The target is the bacterial addiction module antidote protein of the HigA family.

Target sequence: MHIPANRPPTHPGKILKEEFLILMGITQQELANQLKMSYQRISEIVNEKRGISESTALRLAKFFDTSVEFWFNLQRACNLYYAQKKNLKY

Starting nanobody, numbered sequentially along its chain: QVQLQESGGGLVQAGGSLRLSCAASGRTDDNRIMGWFRQAPGKEREFVAAVILSNGKTYNADSVKGRFTISRDNAKNTVSLQMNSLKPEDTAVYYCAALSVSYGSGDYERYWGQGTQVTVSS

Structure prediction before any mutation:
Amino acid sequence: MHIPANRPPTHPGKILKEEFLILMGITQQELANQLKMSYQRISEIVNEKRGISESTALRLAKFFDTSVEFWFNLQRACNLYYAQKKNLKY
Amino acid sequence: QVQLQESGGGLVQAGGSLRLSCAASGRTDDNRIMGWFRQAPGKEREFVAAVILSNGKTYNADSVKGRFTISRDNAKNTVSLQMNSLKPEDTAVYYCAALSVSYGSGDYERYWGQGTQVTVSS
Repeated sequence: MHIPANRPPTHPGKILKEEFLILMGITQQELANQLKMSYQRISEIVNEKRGISESTALRLAKFFDTSVEFWFNLQRACNLYYAQKKNLKY
Repeated sequence: QVQLQESGGGLVQAGGSLRLSCAASGRTDDNRIMGWFRQAPGKEREFVAAVILSNGKTYNADSVKGRFTISRDNAKNTVSLQMNSLKPEDTAVYYCAALSVSYGSGDYERYWGQGTQVTVSS
């Protein structure tokens, strides 16, 4: 897992929007309906205000036919980047 | 390392039909979603249709609903777009796209074909 030293990794919500939703031509509301999730939670993820939980990763993996690890690894890269930034100040 | 090659474009009269084909080659095992976009002169590239390769679920833009049908043939690594009841406003370069997603990692890549011209005369 590569974590950029000088900029944050791409948030999984941006990847969901720019790679998956755009390629399939579906709206955030349609995704929310298909995943049985609120529109607000999907919107917060896509706008990078909320991370991808284990429950969300399972639903995304099933719907898009990815591994669950694909979504976990994207989220973990973000989490580690910010944890490392905190630690470098010490 | 996925190459996409479109075929089947051409000139057709309004009301006619065309079938576009997109063959994927290279490392295709990780492809998850394939689809079609189009770009008319002076306009942004727009979504036309997509299919999830594992289960065959399809999605169409509202502008082509009922007229265009995307289908897949996983044995040949191809997707096709059957275009019926063509209108002059369907005139565009049609691009095949694929999203490849690595198993067990966070790696992904989007691929584009070179495009095929569809021209619908009135």

All structures were computed, as was every verdict on whether a mutation helped, hurt or preserved binding; nothing was measured.

The first trial, L99→S with Y103→W in the binder's CDR3, ranked below the starting design. L99 had rested against the target's E19, F20 and L23, whereas serine made only a hydrogen bond to E19. Position 103 moved from the target's S67 to F70 and N73. The pose shifted, and despite new contacts elsewhere, binder R32 let go of target D65. Losing leucine's nonpolar surface may have contributed.

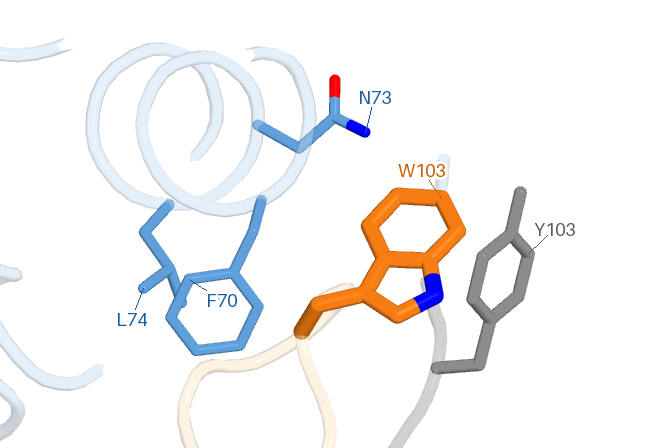
Y103→W near target F70, N73 and L74, with the old binder laid onto the new pose (old side chain gray, new one orange, target residues blue). Throughout, dashed lines are the polar contacts of just the one model drawn; the discussion ignores those that don't recur across predictions.

The second trial paired Y59→L in CDR2 with G104→S in CDR3 and scored far below the starting design. Y59 had lain against the target's M24 and I26, and the backbone of G104 had hydrogen-bonded to target S67 and N73. No reliable pose emerged to show what replaced these contacts.

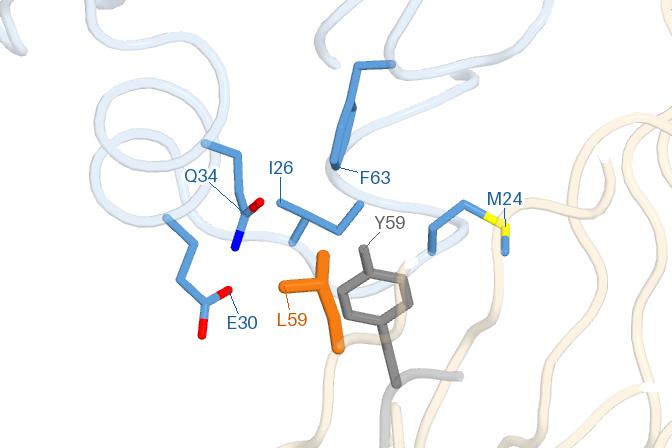
Y59→L with target M24, I26, E30, Q34 and F63.

With N31→V, Y103→P and S105→T, the modelled interaction got stronger, and all three were carried forward. Position 31, in CDR1, had no lasting target contact in either form. Proline only grazed the target's S67, where tyrosine had packed, and threonine brushed target N73. The contacts did not explain the gain, although proline may have stiffened CDR3.

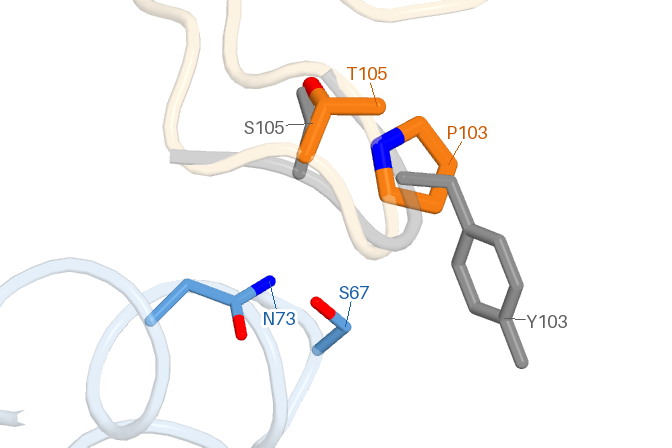
Y103→P and S105→T beside target S67 and N73.

Predicted affinity fell sharply when L99→R, G104→R and G106→V were made together, and the complex could not be modelled with confidence. A charged side chain plausibly suited the target's F20 and L23 less well than leucine had. Both glycines also gained bulk, G104 beside target S67 and N73, and G106 at the edge of F70, N73 and L74.

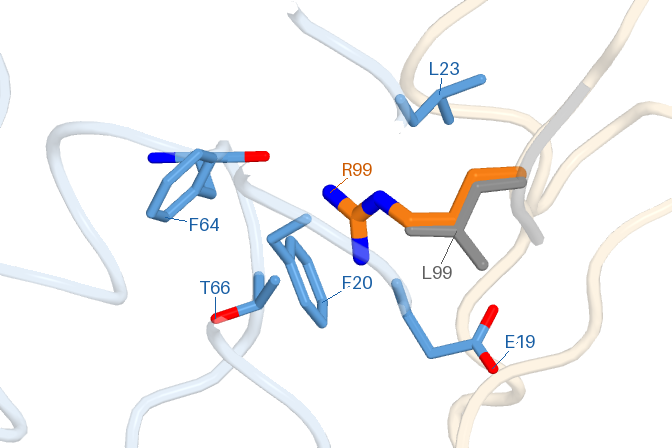
L99→R laid onto the earlier design's pose, with target E19, F20, L23, F64 and T66.

The fifth trial, A97→W, V101→L and G104→H, ranked lower than the incumbent. Tryptophan reached the target's L23, as did binder R110 and W112, but binder I33 and L99 lost it. L101 kept target F20 and F70 while giving up T66. Histidine forfeited the backbone hydrogen bonds at 104, and R110 lost its bond to the backbone of target E18. The added bulk seemed to displace useful contacts.

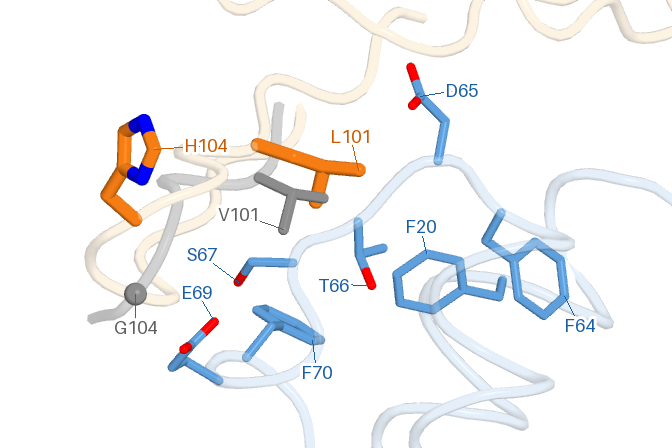
V101→L and G104→H with target F20, F64, D65, T66, S67, E69 and F70.

Y59→L combined with G106→W scored far below the incumbent and gave no trustworthy pose. The pair removed the aromatic ring beside the target's M24 and I26 and put the largest side chain where glycine had skimmed F70, N73 and L74. Both Y59→L variants had now fared badly, though each also replaced a CDR3 glycine.

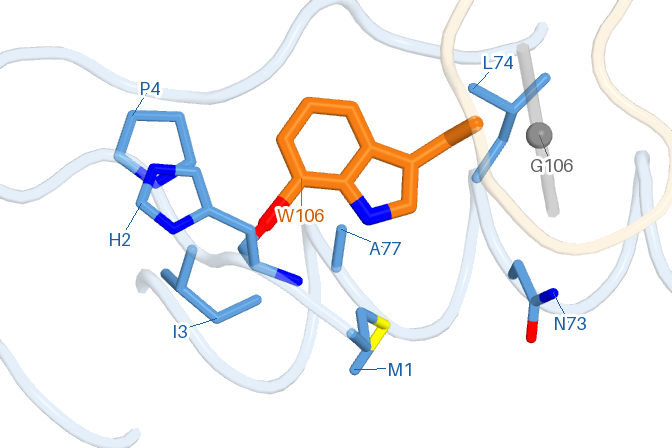
G106→W with target M1, H2, I3, P4, N73, L74 and A77.

T105→I alone left predicted affinity about level, and the incumbent stayed. Isoleucine packed against the target's M1 and N73, where threonine had only brushed N73, and binder R32 gained a salt bridge to target D65. The position evidently had room for a larger group, but extra contact did not ensure a benefit.

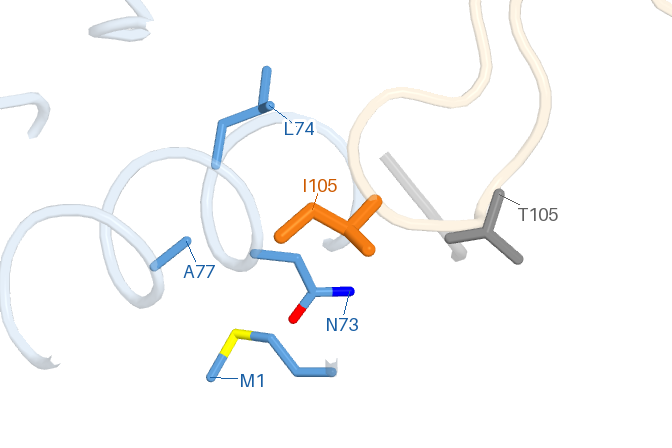
T105→I beside target M1, N73, L74 and A77.

The eighth trial brought together Y59→I and G104→Y, and the modelled interaction weakened. Isoleucine still met the target's M24 and I26. Y104 kept the backbone hydrogen bond to target N73, while the bond to S67 passed to binder P103. With so much preserved, the contacts gave no clear reason for the decline.

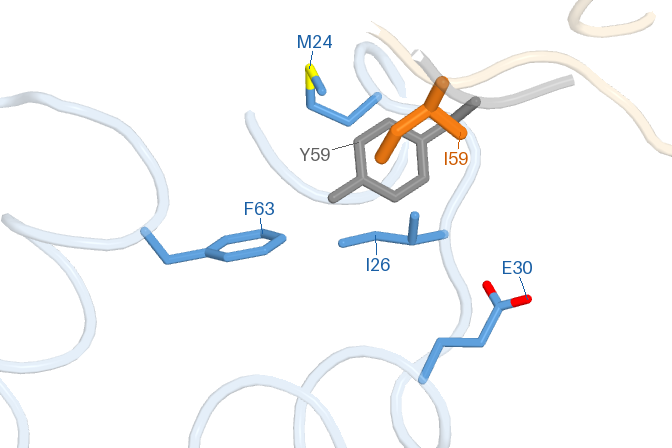
Y59→I with target M24, I26, E30 and F63.

L99→M with Y108→N was expected to hurt badly, and no dependable pose was found. Methionine retained leucine's nonpolar character, but small, polar asparagine could hardly cover the target's I15, E19 and F70 as the tyrosine ring had. That made position 108 the likelier cause, though it was not tested alone.

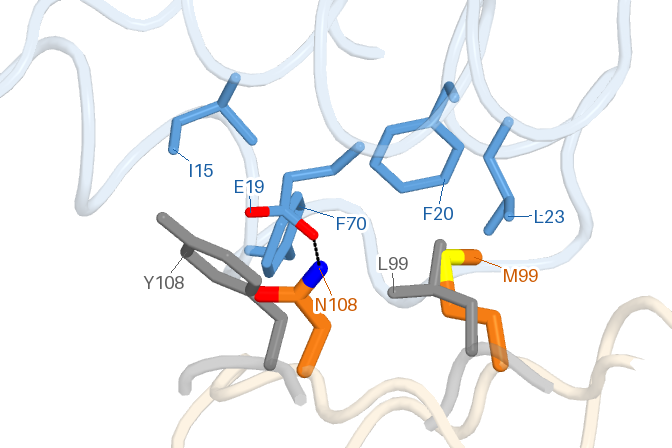
Y108→N and L99→M with target I15, E19, F20, L23 and F70.

Another CDR3 combination, A98→K, D107→E and Y108→F, ranked far lower, with the binder's placement uncertain. A98 and D107 had been in marginal contact with the target's L23 and F70, respectively. Phenylalanine kept the ring at 108, so the cost might have come from the missing hydroxyl, the long, charged lysine or the extended acid.

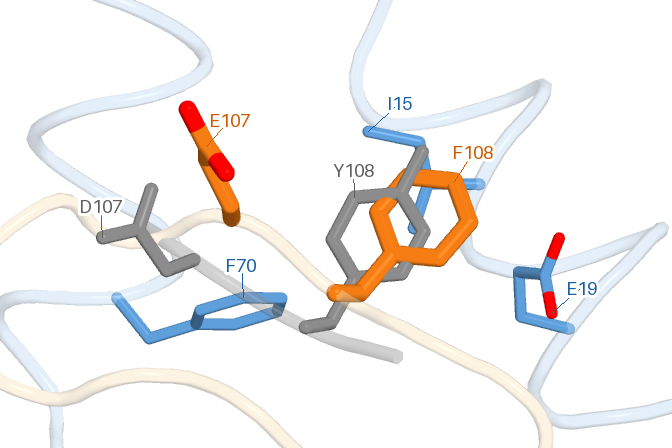
Y108→F and D107→E laid onto the earlier design's pose, with target I15, E19 and F70.

In the eleventh trial, K57→I and G104→Y scored about even with the incumbent and were not kept. CDR2 lost lysine's hydrogen bond to the target's Q34. Y104 again held target N73 through its backbone while binder P103 took over S67. Glycine was therefore not essential at 104, and suspicion for the eighth trial's decline shifted toward Y59→I, unless K57→I was masking a cost here.

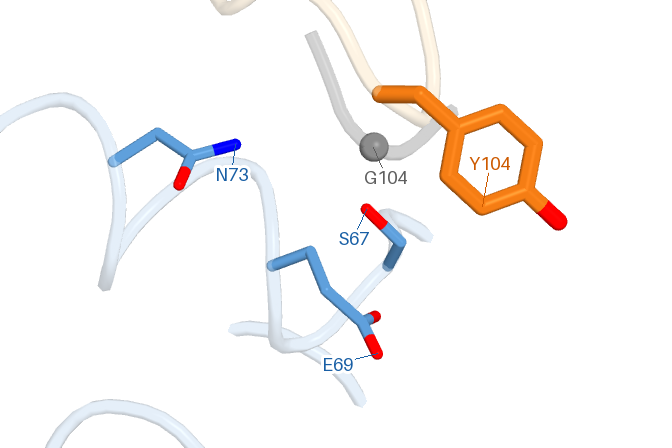
G104→Y beside target S67, E69 and N73.

The single CDR2 mutation N55→S raised predicted affinity and produced a new incumbent. Neither asparagine nor serine was in steady contact with the target. The gain belonged to this mutation, but any mechanism was presumably indirect, perhaps through the shape of the loop.

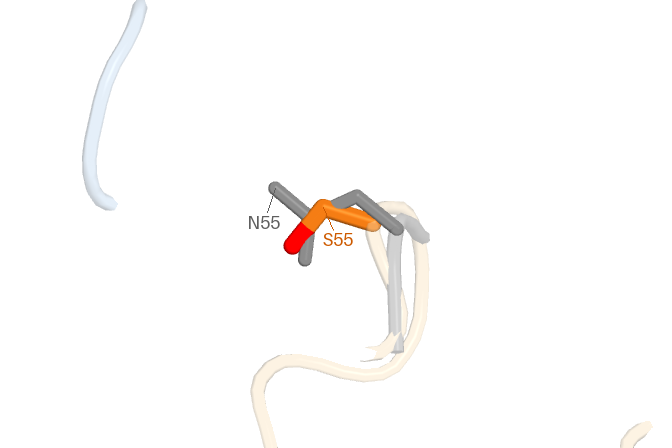
N55→S, with no target residue near enough to be drawn.

R32→A together with G106→A made the modelled interaction much weaker. In the incumbent, R32 of CDR1 had packed against the target's D65, hydrogen-bonded to its backbone and formed a salt bridge with its side chain. Alanine lost all three and merely grazed target F64. A106 gained packing on target N73 and L74, while framework residue F37 lost target I22. Removing the arginine was the readiest explanation, although every variant altered at 106 had also scored poorly.

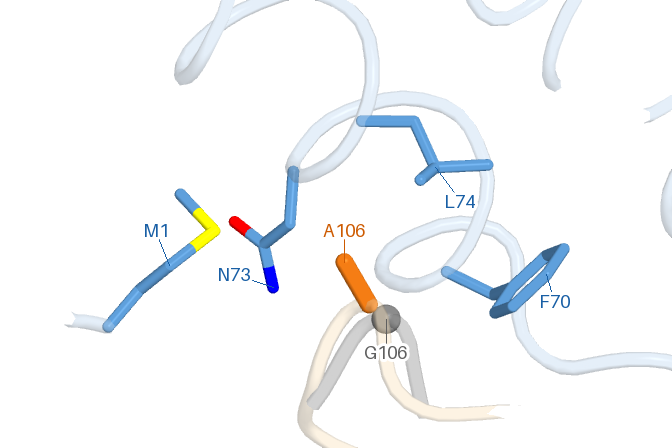
G106→A with target M1, F70, N73 and L74.

The fourteenth trial, A50→F and G106→W, fell far below the incumbent and yielded no convincing pose. A50, in CDR2, had already touched the target's M24 with just a methyl group, and G106 had lain near target F70 and L74. Large rings could have crowded either site.

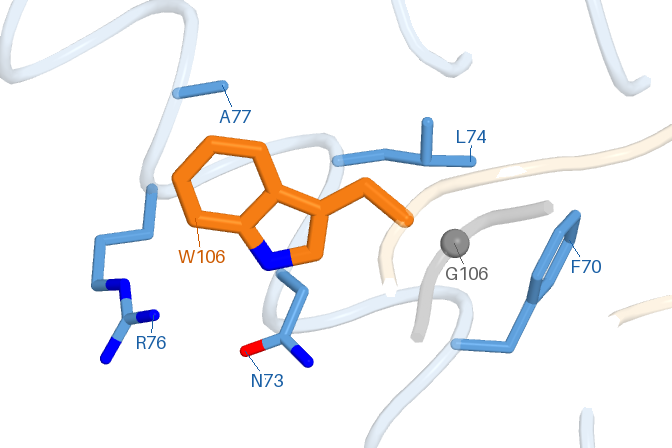
G106→W with target F70, N73, L74, R76 and A77.

K57→I returned alongside S102→G; the pair ranked higher and both were retained. Position 57 traded a faint contact with the target's Q34 for one with F63, and position 102 lost its light touch on target F70. Binder T105 settled against target N73 as G104 lost its hydrogen bond there. These small exchanges did not account for the improvement, though glycine may have eased a turn in CDR3.

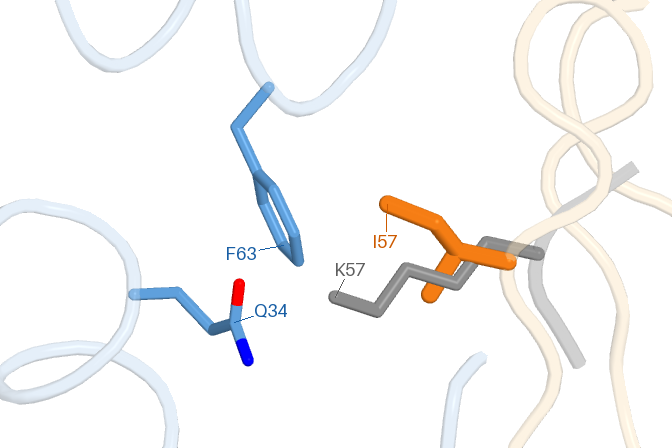
K57→I near target Q34 and F63.

I33→L in CDR1 with T105→H in CDR3 scored above the incumbent and replaced it. Leucine kept the target's M24 and F64 but exchanged L23 for F20, while target L23 gained binder A50 and lost L99. Histidine added target L74 to the existing contact with N73. A better nonpolar fit at either position could have been responsible.

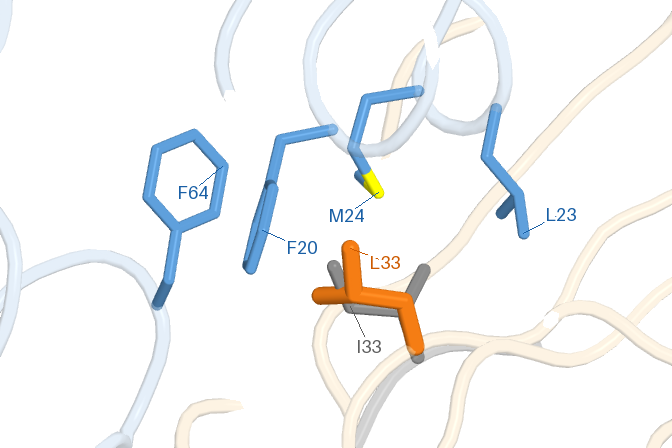
I33→L with target F20, L23, M24 and F64.

That design was the best overall, ranking far above the start with a confidently predicted interface. It carried N31→V, I33→L, N55→S, K57→I, S102→G, Y103→P and S105→H.

Final sequence: QVQLQESGGGLVQAGGSLRLSCAASGRTDDVRLMGWFRQAPGKEREFVAAVILSSGITYNADSVKGRFTISRDNAKNTVSLQMNSLKPEDTAVYYCAALSVGPGHGDYERYWGQGTQVTVSS

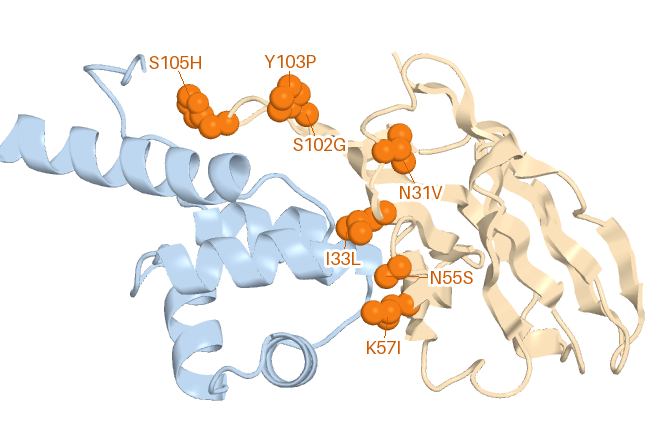
The whole final complex, with the target pale blue, the binder pale orange and side chains that differ from the start as orange spheres.

The predictions favored a binder that covered the target's helical F20, L23 and M24 with nonpolar side chains: leucine at 33 and 99, isoleucine at 52, alanine at 50 and 97, and framework phenylalanines at 37 and 47. Binder V101 and the ring of Y108 extended that cover to target F70. Two binder arginines supplied salt bridges, R32 to target D65 and R110 to target E19. Tyrosine suited binder position 59, where it both packed against target M24 and I26 and hydrogen-bonded to E30 and Q34.

The favored CDR3 had glycine at 102 and 106, proline at 103, and histidine at 105 against target N73 and L74. Position 104 could accept tyrosine, but no variant that replaced its glycine ranked higher. The predictions argued against polar residues at 99, aliphatic ones at 59, bulk at 50 or 106, and replacing R32 or Y108, although each was tried only alongside other mutations. They also rewarded changes with little or no target contact, most clearly serine at 55.